Researcher: The target is a RidA family protein from Chloroflexota: MKYEKYSTNTTWEELAGFSRAVKVNNTVYTSGTTVTEIDLKNGITSVKAQSLRCLEIIESALKSFNATKEDIIYTRIYIDDDNDWEQAAMSHKSFFGNLCPANTLVKAGIIGDGLKVEIEAIAVIGD

The starting design is a 77-residue minibinder: NLTDEELDRLIEALARGRDSMAAAKAAGEPLGSPEDIEAIFDLLFDIKRELGTNPNLSEAARDRAFDVLDEVRQLLN

Backbone model:
Amino acid sequence: MKYEKYSTNTTWEELAGFSRAVKVNNTVYTSGTTVTEIDLKNGITSVKAQSLRCLEIIESALKSFNATKEDIIYTRIYIDDDNDWEQAAMSHKSFFGNLCPANTLVKAGIIGDGLKVEIEAIAVIGD
Amino acid sequence: NLTDEELDRLIEALARGRDSMAAAKAAGEPLGSPEDIEAIFDLLFDIKRELGTNPNLSEAARDRAFDVLDEVRQLLN
């Protein structure tokens, strides 16, 4: 099965052998997305800021396939501290408004100092 | 639900944050203090919520909001 790949050319993508996103047919899958080290140094540290920035990074990756946030049908949010669930959910609502994609919100350890939120998404591009 | 005028006050505050971020970026410095960046993301949160849920905003107000949001996004990249 052939599919298209999108890379942001990070060292981590090369070392661990993954793409930022892949598309097969009309379906796009993103890798788990956190804020970058530069984002953290720029003060993007709270759950709200990290959630919104993760979703923006995902939206930017989708643009490489001509997809928009309206094409996102599913998100999974990983949070390091389950006390942060409400802020993560409210940030997701702020980003999506009334689009209401399917969502999983779950506590899981996130790899990396200062990283509080990791998000993955599935988009389906309409005909 | 905010009025166009109330949304414009948030847009104007975000535009000031955008200008500070742009100056810092041009100087090769961090985009802002942690407190300043958190305030910017509070504005992003509020503006995005209104764009996604408030049916009463005019198209002109929506366009002004999208423009400033796009400029901030570009500075973060």

How does it sit on the target?

Modeller: Mostly along its second helix. Binder Phe41 lies against target Ile44, Ala49, Leu52 and Arg53, and binder Phe45 against target Lys48, Met90, Ser91 and Ser94. Nearby, the binder's Glu38 hydrogen-bonds to target Ser46, and its Asp42 forms a salt bridge with target Lys48. The binder's third helix and tail reach target Arg53 and Glu56. All the structures here are models, and every effect on binding is computed from them rather than measured.

Researcher: What does Lys48→Tyr do in the binder's second helix?

Modeller: It is predicted to be helpful, and the variant becomes the reference. The lysine sat near a like charge, target Lys69. Tyrosine instead rests against target Leu52, Glu56 and Phe95 and hydrogen-bonds to Glu56, so it probably both relieves repulsion and adds packing. Elsewhere, binder Arg73 gains a salt bridge to target Glu59 and binder Leu76 meets target Ile44, while binder Leu31 loses a backbone hydrogen bond to target Asn42.

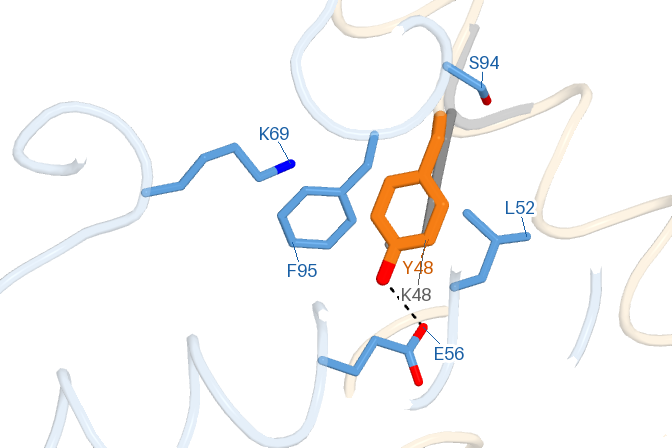
Binder Lys48→Tyr by target Leu52, Glu56, Lys69 and Phe95, with the old side chain gray, the new one orange and target residues blue. Throughout, dashed lines are the polar contacts of just the one model drawn; only those that persist from model to model count as bonds in the text.

Researcher: And binder Phe45→Thr, on the same helix?

Modeller: Computed binding goes down sharply, and the variant has no reliable placement on the target. Small, polar threonine probably cannot cover the surface that the ring covered across target Lys48, Met90, Ser91 and Ser94.

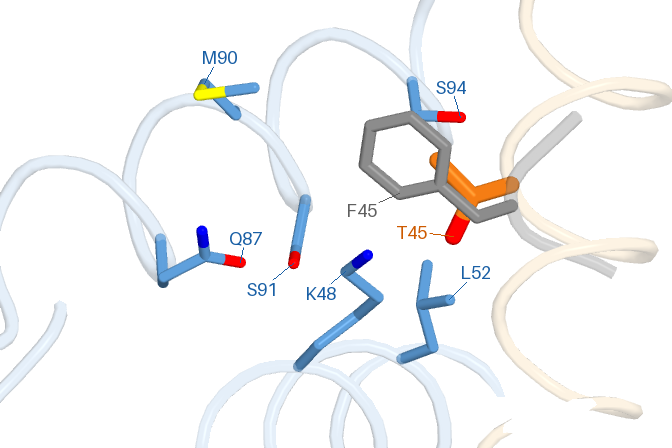
Binder Phe45→Thr with target Lys48, Met90, Ser91 and Ser94.

Researcher: What about binder Arg49→Gly, a turn further along?

Modeller: It is predicted to be harmless, though no better, so arginine stays. Glycine gives up the packing against target Ser94 but still hydrogen-bonds to it through the backbone, which suggests the long side chain is dispensable.

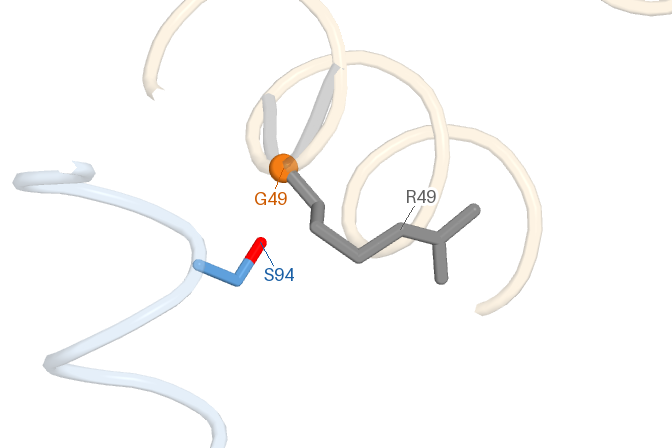
Binder Arg49→Gly beside target Ser94.

Researcher: How does binder Phe41→Val compare?

Modeller: It ranks far lower, and its binding position becomes uncertain. Valine is hydrophobic too, but likely too short to span target Ile44, Ala49, Leu52 and Arg53 as the ring did. Its branching near the backbone also suits a helix less well.

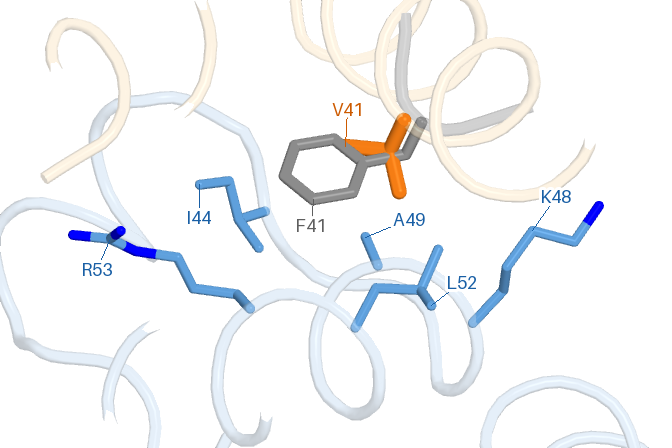
Binder Phe41→Val laid onto the earlier design's pose, with target Ile44, Ala49, Leu52 and Arg53.

Researcher: Suppose binder Asp42→Glu.

Modeller: Computed binding is essentially unchanged, and the reference stands. Glutamate keeps the salt bridge to target Lys48 and also leans against that side chain. Either acid seems able to reach the flexible lysine.

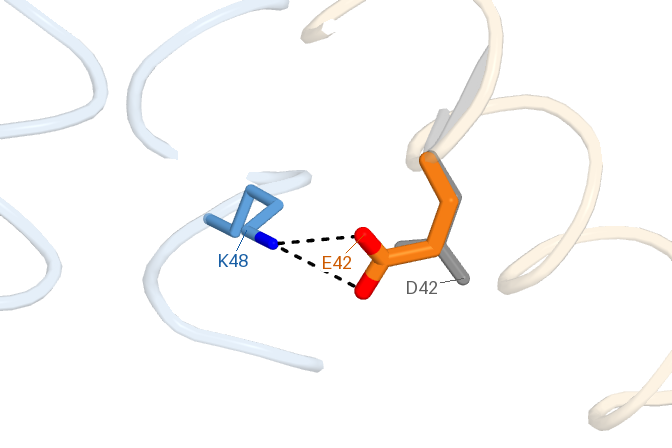
Binder Asp42→Glu beside target Lys48.

Researcher: What happens with binder Glu38→Lys?

Modeller: That is predicted to be very harmful, with no trustworthy bound arrangement. Glutamate hydrogen-bonded to target Ser46. Lysine cannot accept a hydrogen bond through its side chain, and it may also be repelled by the nearby target Lys48.

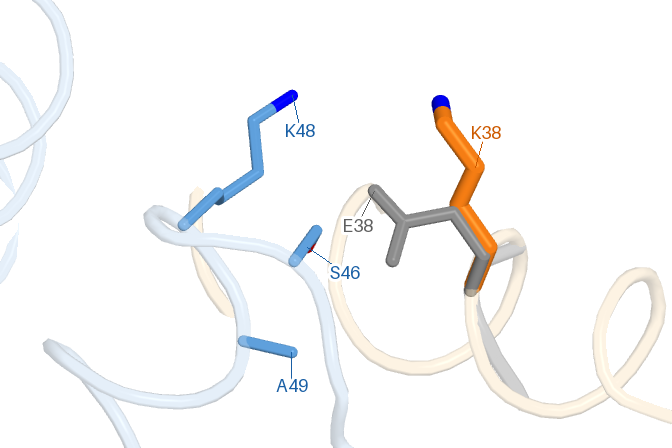
Binder Glu38→Lys laid onto the earlier design's pose, with target Ser46, Lys48 and Ala49.

Researcher: And Phe41→Leu, Leu44→Val and Tyr48→His together in the binder?

Modeller: The variant ranks much lower and cannot be placed with confidence. All three side chains shrink: Phe41 and Tyr48 both packed around target Leu52, while Leu44 only grazed it. Lost packing is a plausible cause, but no single mutation can be blamed.

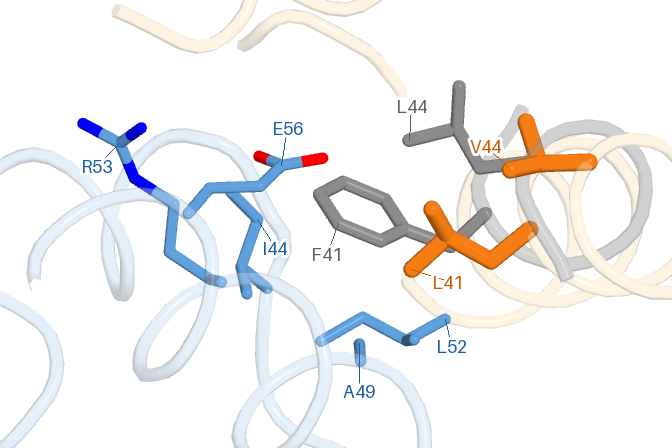
Binder Phe41→Leu and Leu44→Val with target Ile44, Ala49, Leu52, Arg53 and Glu56.

Researcher: What of Phe66→Asp, in the binder's third helix?

Modeller: Computed binding goes up, and this variant takes over as the reference. Neither residue makes lasting contact with the target. Binder Arg49 gains a hydrogen bond between its backbone and that of target Ser94, but the contacts do not explain how the mutation helps.

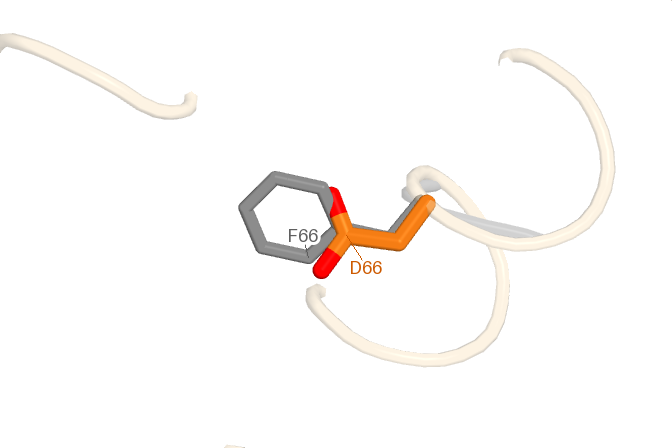
Binder Phe66→Asp, with no target residue close enough to be drawn.

Researcher: Further down that helix, binder Arg73→Gln?

Modeller: It ranks about level, so the reference keeps arginine. Glutamine still lies against target Glu56, but the salt bridge to target Glu59 goes, as does binder Leu76's contact with target Ile44. That salt bridge apparently contributes little.

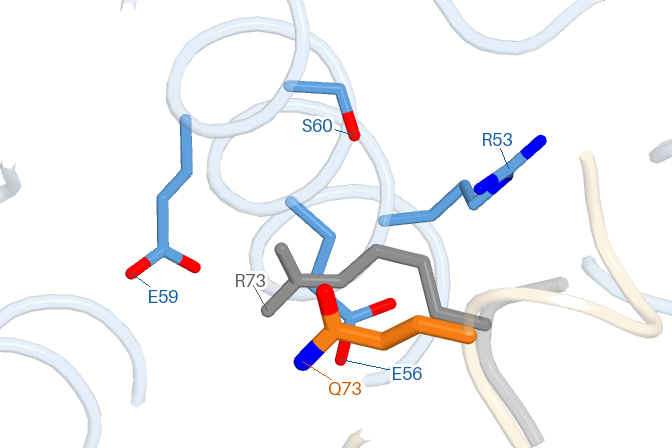
Binder Arg73→Gln with target Arg53, Glu56 and Glu59.

Researcher: How does Ile37→Gln fare, early in the binder's second helix?

Modeller: Computed binding falls steeply. In the reference, isoleucine sits against target loop residues Asn42 and Gly43, whereas glutamine meets Gly43 and Ile44. Binder Pro34 and Tyr48 pick up contacts, but binder Arg49 loses its backbone-to-backbone bond with target Ser94, and binder Arg73 leaves target Glu56. A compact hydrophobic side chain may seat the helix against this loop better than a flexible polar one.

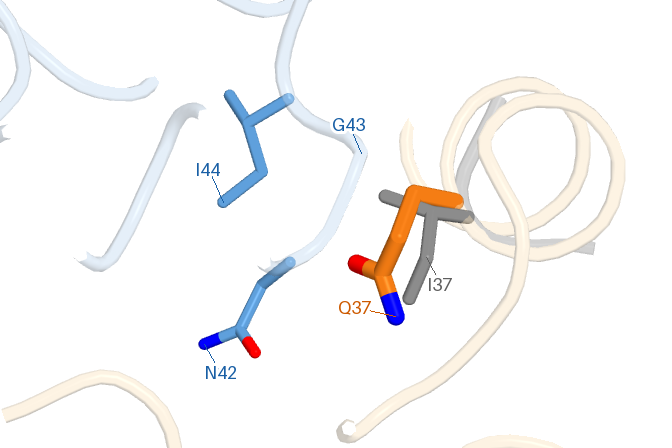
Binder Ile37→Gln with target Asn42, Gly43 and Ile44.

Researcher: And binder Asp42→Ala?

Modeller: It is predicted to be strongly harmful. The salt bridge disappears, and alanine only brushes target Lys48. Since glutamate was tolerated, the negative charge seems to matter more than the exact length.

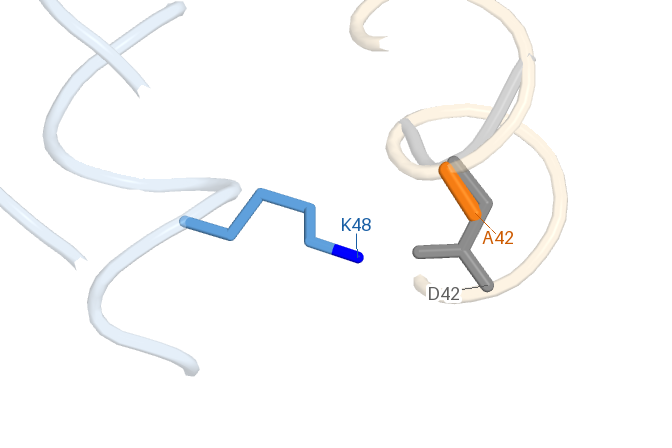
Binder Asp42→Ala beside target Lys48.

Researcher: What do Leu44→Lys, Glu59→Gln and Arg73→Gln do together in the binder?

Modeller: This variant ranks higher, and all three mutations enter the reference. Leucine hardly reached target Leu52 and Glu56, whereas lysine forms a salt bridge with Glu56. Binder position 59 makes no stable target contact either way. Binder Gln73 again stays against target Glu56 and gives up target Glu59, a change that was neutral alone. The new salt bridge is an appealing explanation, but no variant isolates it.

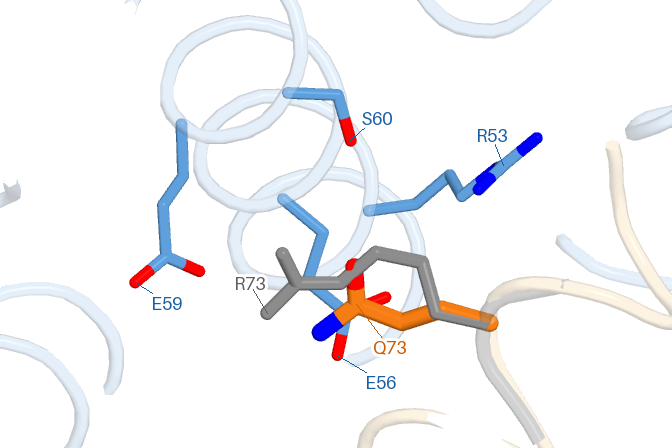
Binder Arg73→Gln with target Arg53, Glu56, Glu59 and Ser60.

Researcher: What about Asp70→Gln, in the binder's third helix?

Modeller: Computed binding holds steady, and aspartate stays. Both residues merely skim target Lys63, so there was probably little charge pairing to lose.

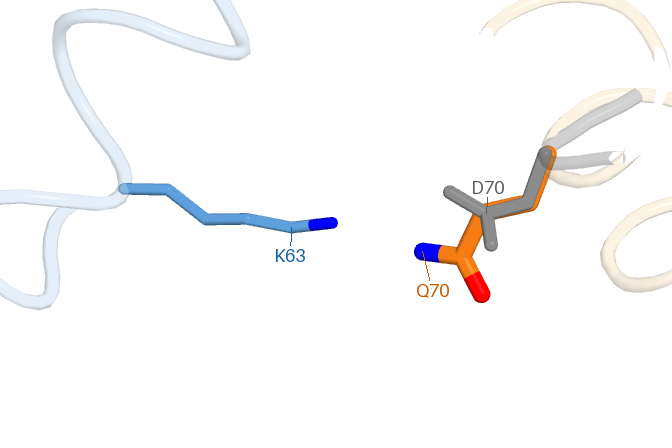
Binder Asp70→Gln near target Lys63.

Researcher: And binder Arg49→Lys?

Modeller: The mutation is predicted to be harmless, without displacing the reference. Lysine keeps the packing and a backbone hydrogen bond with target Ser94, though the backbone-to-backbone one is gone. As with glycine, side-chain identity seems to matter little.

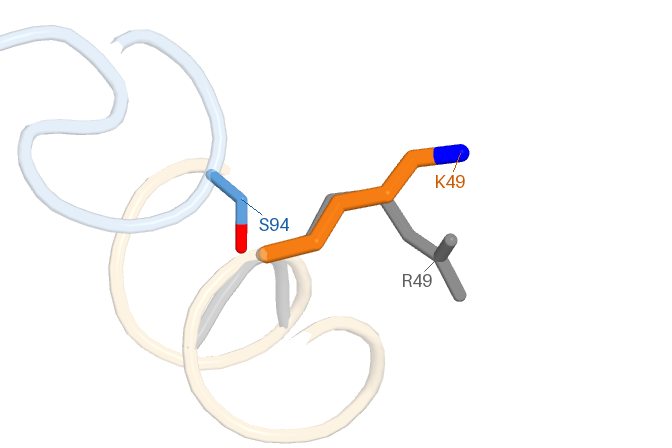
Binder Arg49→Lys beside target Ser94.

Researcher: How about Glu38→Asn, Phe45→Ser and Thr53→Gln together in the binder?

Modeller: Computed binding drops a long way. Asn38 retains the hydrogen bond to target Ser46, Gln53 still touches target Gly97, and binder Leu31 regains its bond to target Asn42. Ser45 hydrogen-bonds to target Ser94 but loses all the ring's packing. That fits the threonine result, although the other mutations may share the blame.

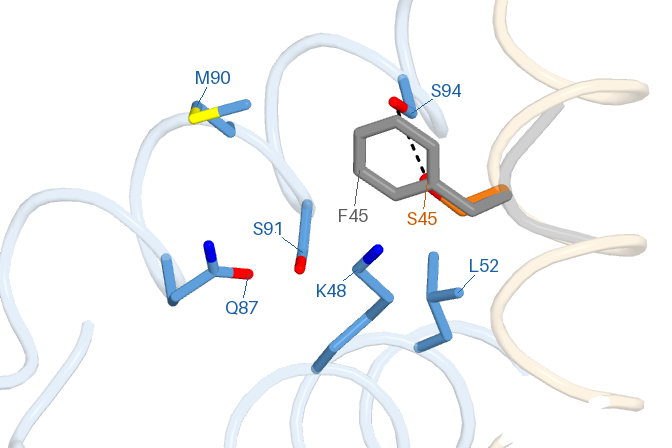
Binder Phe45→Ser with target Lys48, Met90, Ser91 and Ser94.

Researcher: What does binder Asp70→Tyr do?

Modeller: It ranks about the same, leaving the reference as it is. Tyrosine, like aspartate, scarcely meets target Lys63. With acid, amide and aromatic ring all alike, this position seems peripheral.

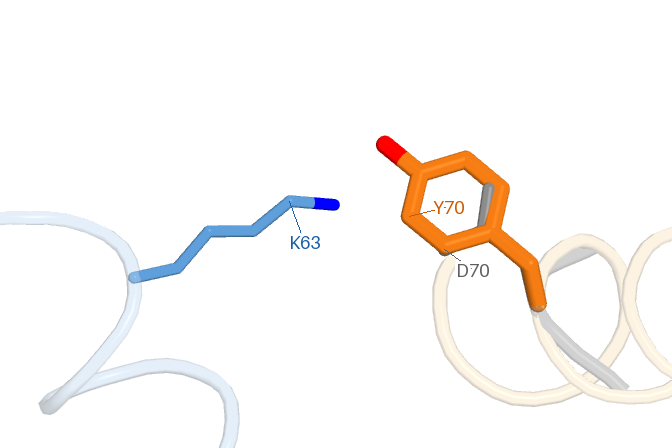
Binder Asp70→Tyr near target Lys63.

Researcher: Which design comes out best overall?

Modeller: The one carrying Leu44→Lys, Lys48→Tyr, Glu59→Gln, Phe66→Asp and Arg73→Gln. It ranks far higher than the start, and its interface is confidently predicted.

Its sequence is: NLTDEELDRLIEALARGRDSMAAAKAAGEPLGSPEDIEAIFDLKFDIYRELGTNPNLSQAARDRADDVLDEVQQLLN

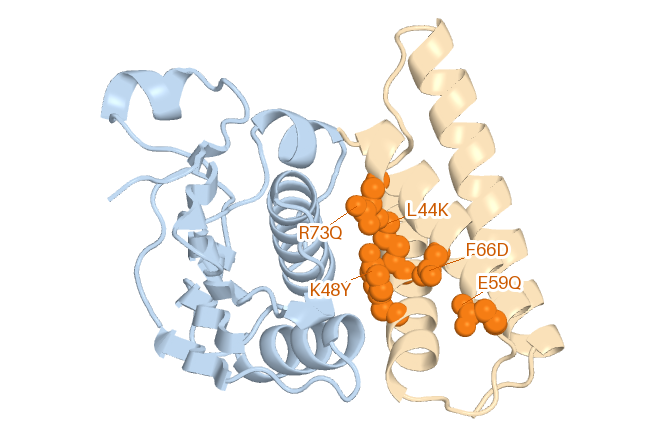
The final complex, with the target pale blue, the binder pale orange and the side chains that differ from the start as orange spheres.

Researcher: So what does this target want from a binder?

Modeller: The predictions favor a helix that lays large rings along the target: binder Phe41 against target Ile44, Ala49, Leu52 and Arg53, binder Phe45 against target Met90 and its neighbours, and binder Tyr48 against target Leu52, Glu56 and Phe95. Around them, they favor hydrophobic isoleucine at binder position 37, a hydrogen-bond acceptor such as glutamate at 38 for target Ser46, and an acid at 42 for target Lys48. Lysine at binder position 44 complements target Glu56, though its gain was seen only in combination. Binder positions 49, 70 and 73 tolerate the substitutions tried, and aspartate at 66 is favored for reasons that remain unclear.

The predictions argue against small side chains at binder positions 41 and 45, glutamine at 37, losing the acid at 42, and lysine at 38 or 48, where it lies near the target's own lysines.